Scientist: The target is a YCII-related domain-containing protein from Kitasatospora, possibly just one domain of it. Where is the binding site?

Colleague: It spans several strands and a largely hydrophobic stretch near the target's C-terminus. All structures and binding outcomes here are model predictions, not assay measurements.

Scientist: The target sequence is: MYLVHMVLVAASTREMPDRLGELISSAARPEDRLEHLSVHLSAPGRLVVGAYLLAERLEEAERRAVALCDRALSTVPELRGWRLVDAGVPLLAPFYEGLL

The starting design, an 80-residue minibinder, is: NKKVDNFANKIVEYIKSGEGRNELIEALRDKNGKLYDMDPELKENKEEVLDAVISSDEKKIKKVFYKIGKKVLKRLRALQ

Computed backbone of the complex, before any changes:
Amino acid sequence: MYLVHMVLVAASTREMPDRLGELISSAARPEDRLEHLSVHLSAPGRLVVGAYLLAERLEEAERRAVALCDRALSTVPELRGWRLVDAGVPLLAPFYEGLL
Amino acid sequence: NKKVDNFANKIVEYIKSGEGRNELIEALRDKNGKLYDMDPELKENKEEVLDAVISSDEKKIKKVFYKIGKKVLKRLRALQ
């Protein structure tokens, strides 16, 4: 299982959409193997979305996480005006993965 | 909370490695905001984490990372 963080940005006054975890989850497909999702508003207009994915390799997990995020951005009206600017692995990812 | 205890204990081992201690201190002191993007939970607890890590006090490390681990589990959404 791999944890991938995706960074989304919008206008600096924008607040986090209501029920964002549910909305992003609605864009997931069974083949994504998405196990868990977390959402943080790290600053005004800046979201960090954490996706826990079952994959054999990190590169595949990163590709699926970005694809999921792109689908959510294109299909979830509440995410209009948000864009993906970064995706990566948090420093403590192996330890957070072990919580599951 | 066995999973949270195990998480905190693994962090203690990471910090005791010396390399882990230095990595975490550098990340927490990074003025470029990398912590916001990659680890919001560490950012929220920056001062307490930094104090625990610099001191290398196992009791302080377990206390703060137990708290962090519980918050991470609460924020997770399981897909069913």
């Amino acid at each position: 299982m791999y944890l991938v963080h995706m960074v989304l940005v919008a206008a600096s006054t924008r607040e986090m959409p209501d029920r964002l975890g549910e909305l992003i989850s609605s864009a997931a497909r069974p083949e994504d193997r998405l196990e868990h999702l977390s959402v943080h508003l790290s600053a005004p207009g800046r979201l960090v979305v954490g996706a826990y994915l079952l994959a054999e390799r990190l590169e595949e997990a990163e590709r699926r996480a970005v694809a999921l995020c792109d689908r959510a951005l294109s299909t979830v009206p509440e995410l209009r005006g948000w864009r993906l600017v970064d995706a990566g692995v948090p420093l403590l990812a192996p330890f957070y993965e072990g919580l599951l | 909370n066995k999973k949270v205890d195990n998480f905190a204990n693994k962090i203690v081992e990471y910090i005791k490695s010396g390399e882990g201690r230095n990595e975490l201190i550098e990340a927490l002191r990074d003025k470029n905001g990398k912590l916001y993007d990659m680890d919001p939970e560490l950012k929220e607890n920056k001062e307490e984490v930094l104090d625990a890590v610099i001191s290398s006090d196992e009791k302080k490390i377990k206390k703060v990372f137990y708290k962090i681990g519980k918050k991470v589990l609460k924020r997770l959404r399981a897909l069913q």

How do they fit together?

Colleague: The binder's first helix lies against target Leu92, Phe95, Tyr96 and Leu99. Its middle, around Met38 and Pro40, meets the strands, and its tail forms backbone hydrogen bonds with target Glu35 and Leu37.

Scientist: Taking the start as the current lead, what does changing binder glutamate 23 to lysine do?

Colleague: That variant ranks lower. Glu23, in the second helix, only grazes target Leu91, yet the charge reversal leaves no reliable pose. So faint a contact doesn't explain the loss.

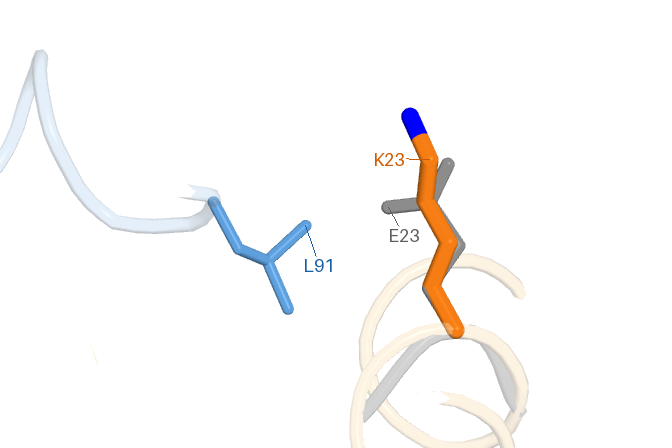
Glutamate 23 to lysine near target Leu91, with the old side chain gray, the new one orange and target residues blue. Only one of the repeated predictions is pictured each time, with dashes for its possible hydrogen bonds; a bond that most other predictions lack is treated as absent in the text.

Scientist: What about lysine 3 to leucine with glycine 69 to tyrosine?

Colleague: It is predicted to bind far more weakly, with no dependable placement. Lys3, in the first helix, hydrogen-bonds to the backbone of target Leu100, which a leucine side chain cannot do. Gly69, in the fifth helix, skims target Leu99 and may lack room for a ring.

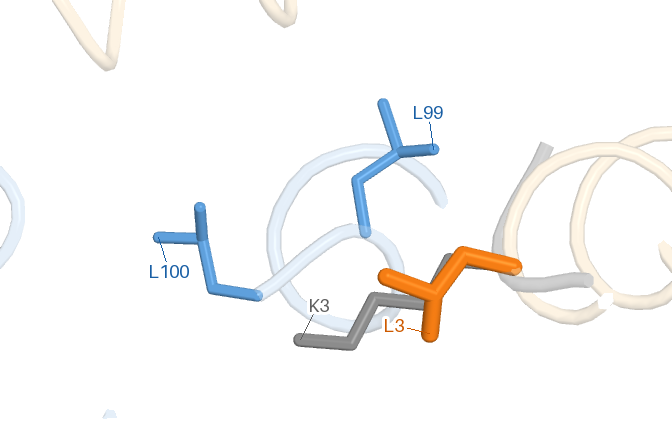
Lysine 3 to leucine beside target Leu99 and Leu100.

Scientist: And lysine 10 to glutamine with glutamate 23 to aspartate?

Colleague: The pair is computed to be unfavorable, and the pose becomes uncertain. Lys10 rests against target Phe95, perhaps using its long carbon chain to cover the ring. Both side chains get shorter, so either could be responsible.

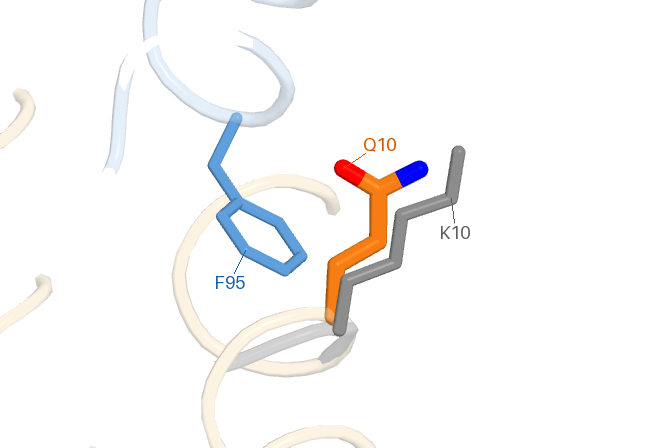
Lysine 10 to glutamine beside target Phe95.

Scientist: How does glutamate 41 to glutamine fare?

Colleague: It ranks higher and becomes the current lead. Both side chains, in the fourth helix, only brush target His40 and Tyr96, while binder Ile11 loses its packing on target Leu92. Removing a negative charge may help, but the contacts show no clear cause.

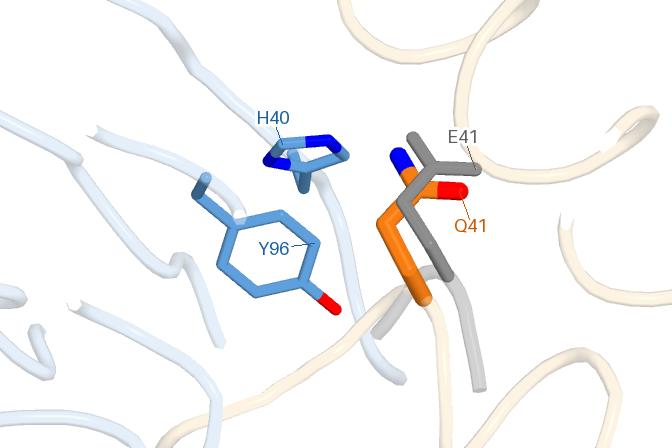
Glutamate 41 to glutamine near target His40 and Tyr96.

Scientist: Next door, what about proline 40 to phenylalanine?

Colleague: That is far inferior by the score. Binder Pro40 nestles against target His40 and Val48 at the start of the fourth helix. Phenylalanine gives no credible pose, probably because a small, rigid residue suits that space.

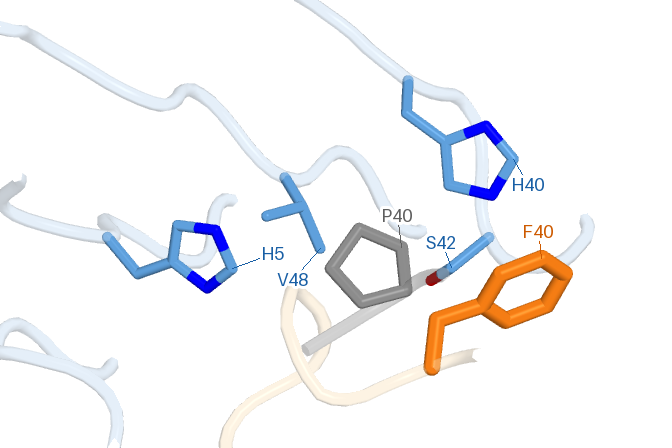
Proline 40 to phenylalanine among target His5, His40, Ser42 and Val48.

Scientist: Suppose lysine 3 to leucine comes with leucine 24 to valine?

Colleague: Predicted binding is weaker. In the current lead, Lys3 only grazes target Leu99 and Leu100, and leucine sits just as loosely by Gly98 and Leu99. Binder position 24 skims target Leu91 either way, but binder Leu73 loses its packing on target Leu99.

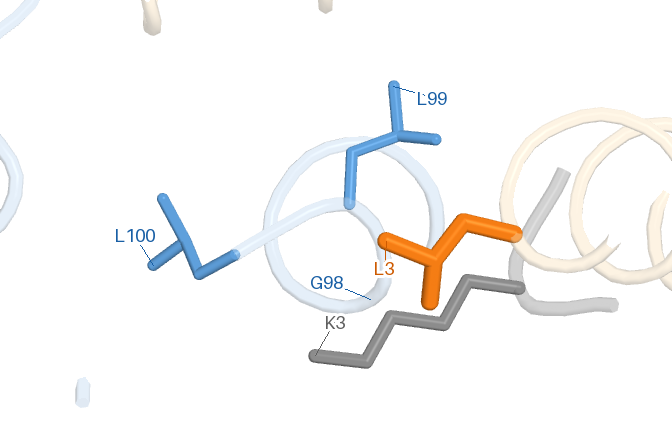
Lysine 3 to leucine near target Gly98, Leu99 and Leu100.

Scientist: And lysine 3 to phenylalanine with lysine 34 to glutamate?

Colleague: This variant ranks much lower and has no trustworthy pose. Lys34, in the third helix, lightly touches target Asp86, so glutamate could be repelled there. Losing Lys3 may contribute too.

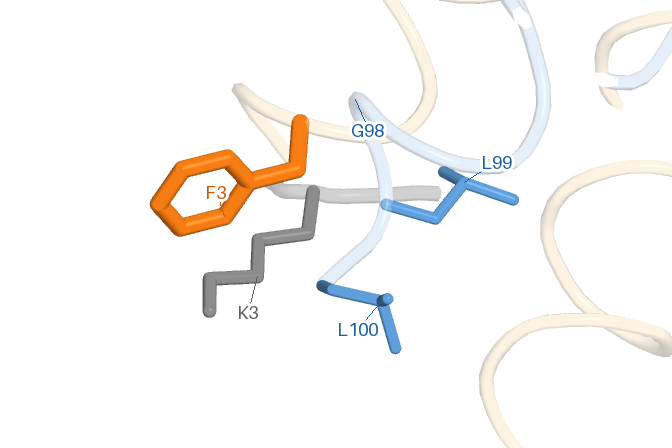
Lysine 3 to phenylalanine near target Gly98, Leu99 and Leu100.

Scientist: In the tail, what about leucine 79 to glutamate with glutamine 80 to histidine?

Colleague: They are inferior by the score. Both positions stay loosely engaged, 79 near target Leu37 and Ser38, and 80 near His36. Binder Asp39 gains a hydrogen bond to the backbone of target Leu92, while binder Leu73 slips off target Leu99. The new side chains add no firm contact.

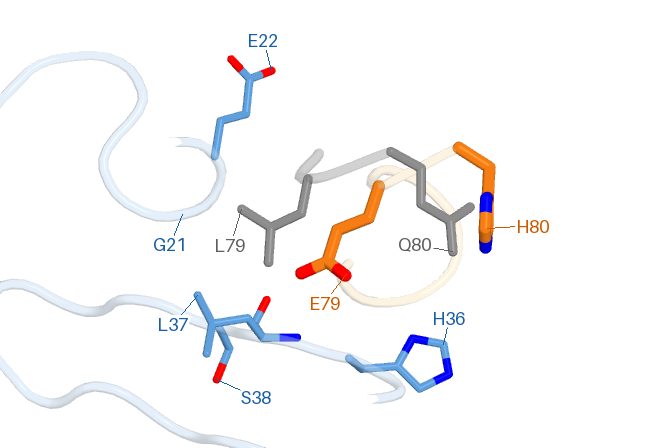
Leucine 79 to glutamate and glutamine 80 to histidine near target His36, Leu37 and Ser38.

Scientist: What does lysine 3 to glutamate do alone?

Colleague: It is computed to be strongly unfavorable. Glutamate grazes target Leu99 and no longer reaches Leu100, although binder Ile11 regains target Leu92. Positive charge may suit this spot beside the end of the target chain, which would fit the other Lys3 variants.

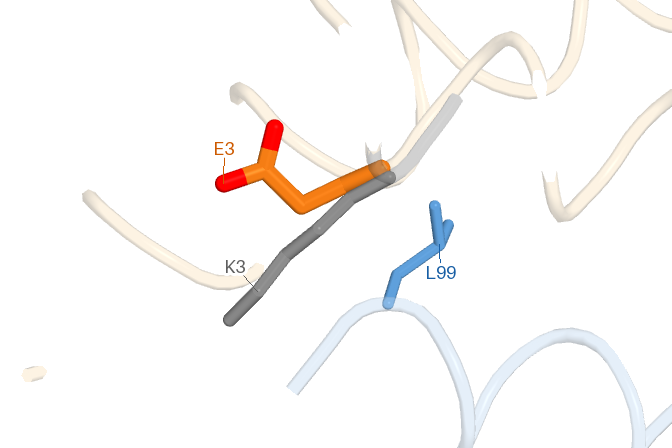
Lysine 3 to glutamate near target Leu99.

Scientist: How about lysine 3 to tyrosine with aspartate 39 to tyrosine?

Colleague: The predicted binding is much weaker, with no settled pose. Asp39, in a binder loop, lies against target Pro90 and hydrogen-bonds to Tyr96. A bulky ring may not fit there, though Lys3 is lost as well.

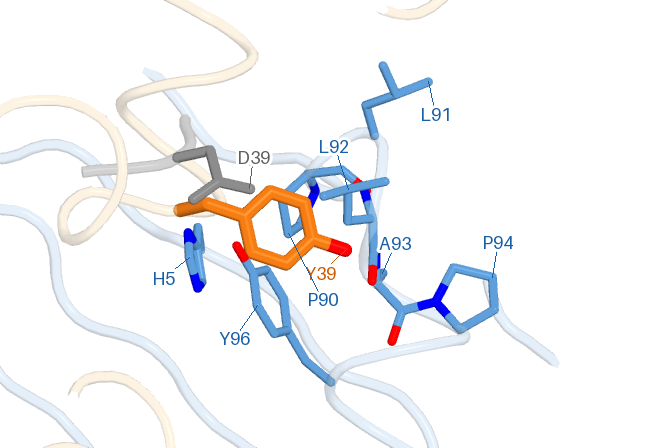
Aspartate 39 to tyrosine near target Pro90, Leu91, Leu92 and Tyr96.

Scientist: And lysine 10 to alanine with proline 40 to leucine?

Colleague: That ranks far lower, and the model cannot place it confidently. Alanine offers less cover for target Phe95, while leucine may crowd target His40 and Val48. Their effects can't be separated.

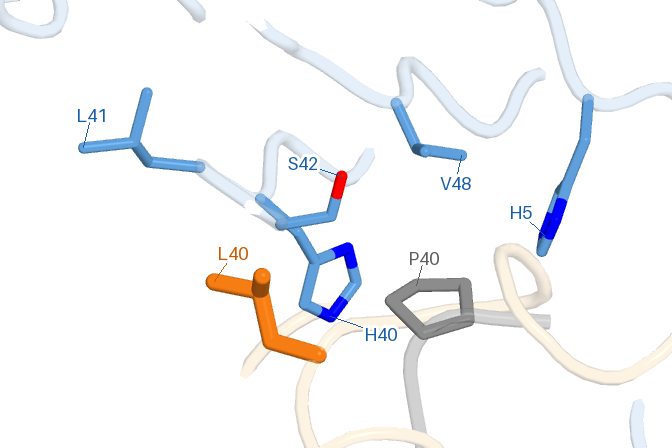
Proline 40 to leucine among target His5, His40, Ser42 and Val48.

Scientist: What about arginine 77 to histidine with leucine 79 to isoleucine?

Colleague: This variant is predicted to bind more tightly and takes over as the current lead. Arg77 had no stable contact in the previous lead, and Leu79 only faint ones. His77 now packs against target Gly21 and Leu37, and Ile79 against Leu34, Glu35 and His36. The starting design's backbone hydrogen bonds to Leu37 and Glu35 return. Isoleucine favors extended backbones and may steady this pairing, but neither change appears alone.

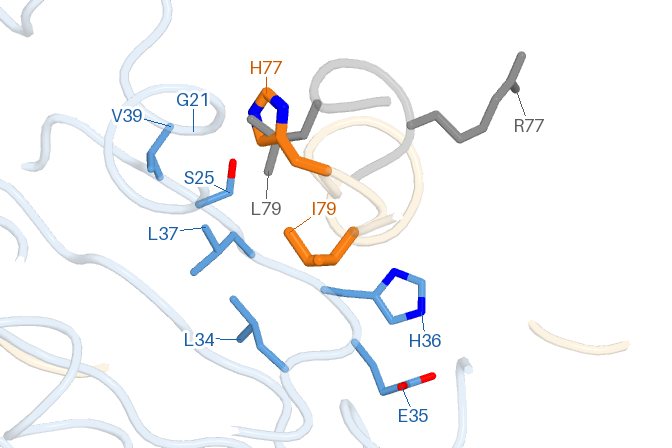
Arginine 77 to histidine and leucine 79 to isoleucine along target Gly21, Leu34, Glu35, His36 and Leu37.

Scientist: In the first helix, how does isoleucine 11 to tryptophan do?

Colleague: It is markedly inferior by the score. Ile11 sits against target Leu92 and Phe95, and tryptophan yields no reliable complex. The patch is hydrophobic but apparently too tight for so large a ring.

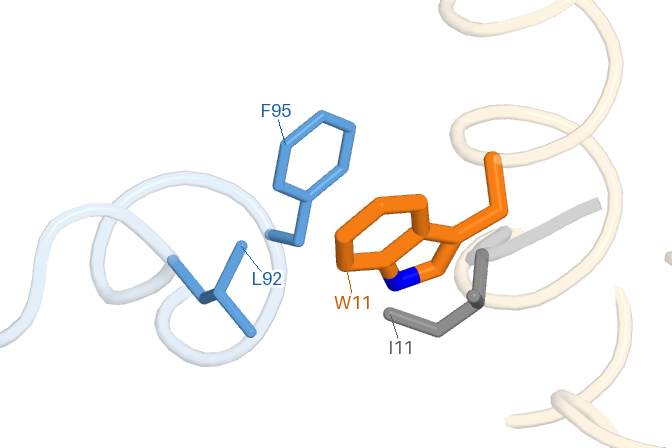
Isoleucine 11 to tryptophan beside target Leu92 and Phe95.

Scientist: And lysine 43 to isoleucine with phenylalanine 65 to isoleucine?

Colleague: Together they are computed to be very unfavorable, leaving the pose uncertain. Lys43 hydrogen-bonds to the backbone of target Ser42, and Phe65 packs against target Leu92. Isoleucine cannot supply that side-chain bond and has less reach than phenylalanine, so both may hurt.

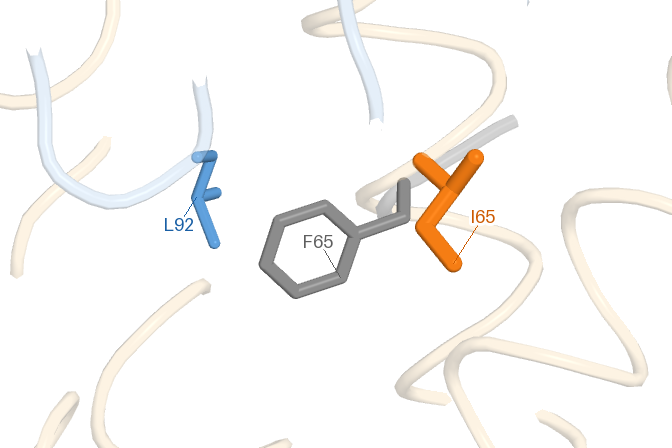
Phenylalanine 65 to isoleucine beside target Leu92.

Scientist: What happens with aspartate 39 to glutamine?

Colleague: It ranks much lower, with no convincing pose to replace Asp39's contacts with target Pro90 and Tyr96. Glutamine can still form hydrogen bonds, so the missing negative charge or the extra length may matter.

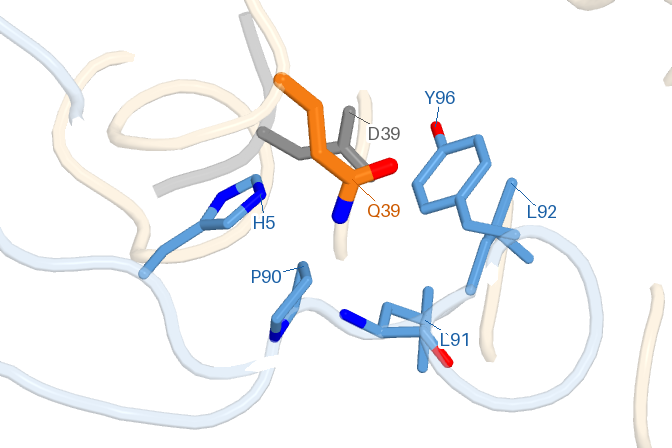
Aspartate 39 to glutamine near target Pro90, Leu91, Leu92 and Tyr96.

Scientist: And aspartate 39 to glutamate with leucine 42 to threonine?

Colleague: That variant is predicted to bind far more weakly and lacks a dependable pose. Glutamate keeps the charge near target Tyr96 but is longer. Binder Leu42 packs against target Leu92, and the smaller, polar threonine may leave a gap.

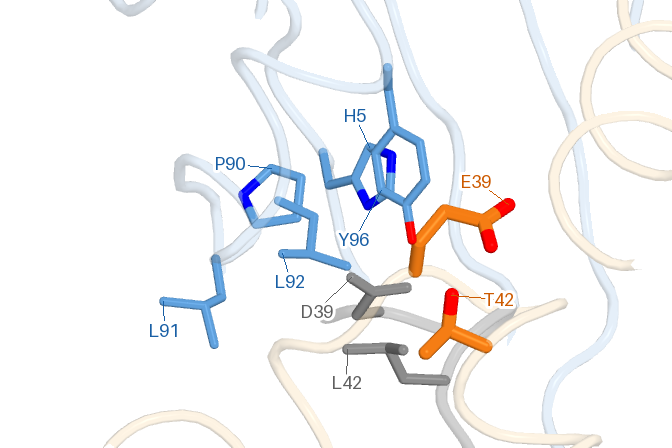
Aspartate 39 to glutamate and leucine 42 to threonine near target Pro90, Leu91, Leu92 and Tyr96.

Scientist: How about leucine 73 to phenylalanine with isoleucine 79 to leucine?

Colleague: The variant is far inferior by the score. Phe73 only brushes target Leu99, where Leu73 packed. Leu79 loses steady contact, both tail backbone bonds disappear, and binder Tyr14 leaves target Leu92. New packing from binder Lys3 and Leu76 around target Leu99 apparently doesn't compensate. Leu79 did pair with the target in the starting design, so leucine alone may not be the cause.

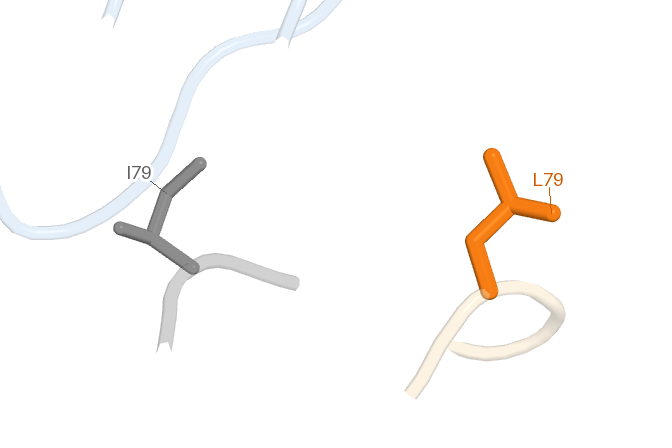
Isoleucine 79 to leucine, with no target residue close enough to draw.

Scientist: What about leucine 35 to valine with aspartate 39 to glutamate?

Colleague: They rank higher, giving a new current lead. Leu35, in the third helix, had no stable target contact, whereas Val35 packs against target Leu91. Glu39 keeps the Pro90 and Tyr96 contacts and adds hydrogen bonds to the backbone of target Leu91 and Leu92, plausibly through its longer reach. Binder Leu24 also settles against target Leu92. Since glutamate fared poorly alongside Thr42, it may need Leu42, Val35 or both.

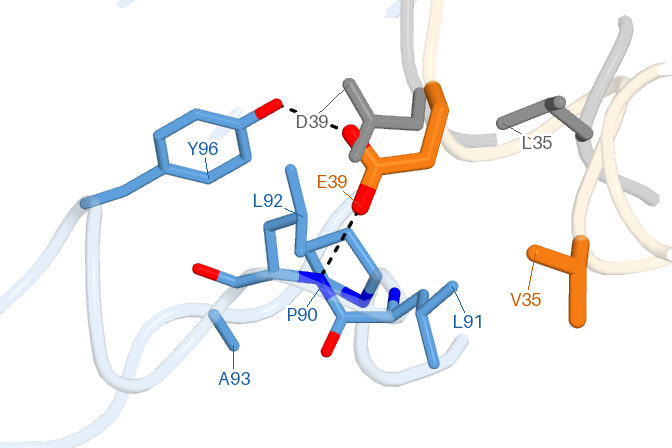
Leucine 35 to valine and aspartate 39 to glutamate beside target Pro90, Leu91, Leu92 and Tyr96.

Scientist: And valine 4 to proline with tyrosine 14 to glutamine?

Colleague: That is computed to be highly unfavorable, with no reliable placement. Val4 only skims target Leu99, but proline could disturb the first helix. Glutamine also removes the ring that covers target Leu92 and Phe95.

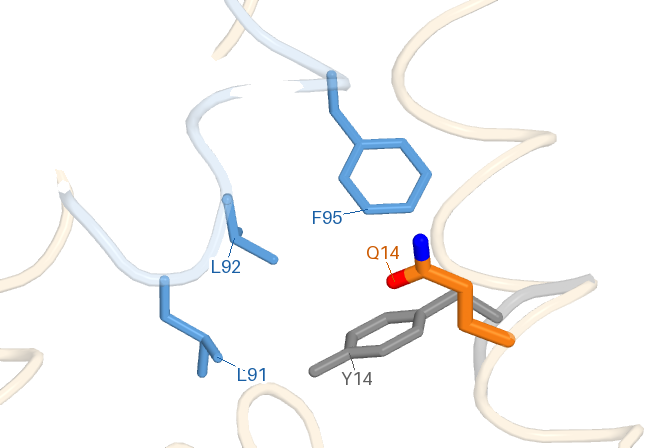
Tyrosine 14 to glutamine near target Leu91, Leu92 and Phe95.

Scientist: Which design is best overall?

Colleague: The one carrying Val35, Glu39, Gln41, His77 and Ile79. It ranks far higher than the start, and its predicted interface is confident. Its sequence is: NKKVDNFANKIVEYIKSGEGRNELIEALRDKNGKVYDMEPQLKENKEEVLDAVISSDEKKIKKVFYKIGKKVLKRLHAIQ

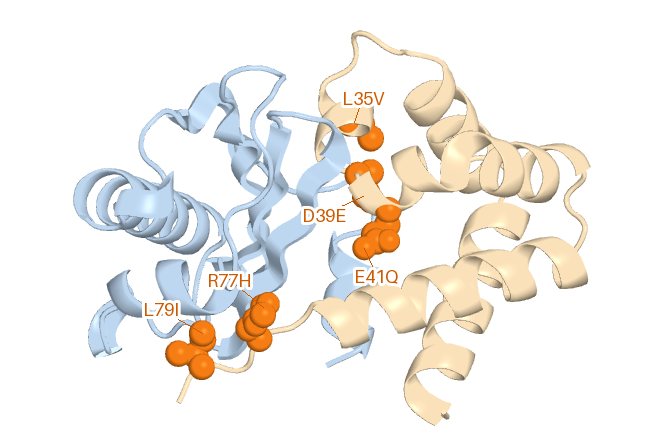
The final complex, with the target pale blue, the binder pale orange and side chains that differ from the start as orange spheres.

Scientist: So what does this target want from a binder?

Colleague: The predictions favor close hydrophobic cover of target Leu91, Leu92, Phe95, Tyr96 and Leu99. Binder Phe7, Ile11, Tyr14, Leu24, Val35, Leu42, Val72 and Leu73 supply it, helped by Lys10. Against the strands, they favor Met38, compact Pro40 and neutral Gln41, which hydrogen-bonds to target His40 in the final model.

They also favor specific polar partners: an acid at binder position 39, with glutamate reaching the target backbone in the presence of Val35 and Leu42; Lys3 by target Leu100; and Lys34 forming a salt bridge with target Asp86. The tail does best with His77 and Ile79 paired along target Glu35 to Leu37.

They disfavor large rings at binder positions 11 and 40, glutamine at 39, and charge reversal at 3 or 23. Shrinking Leu42, Phe65 or Tyr14 also looks risky, though that evidence comes only from paired changes.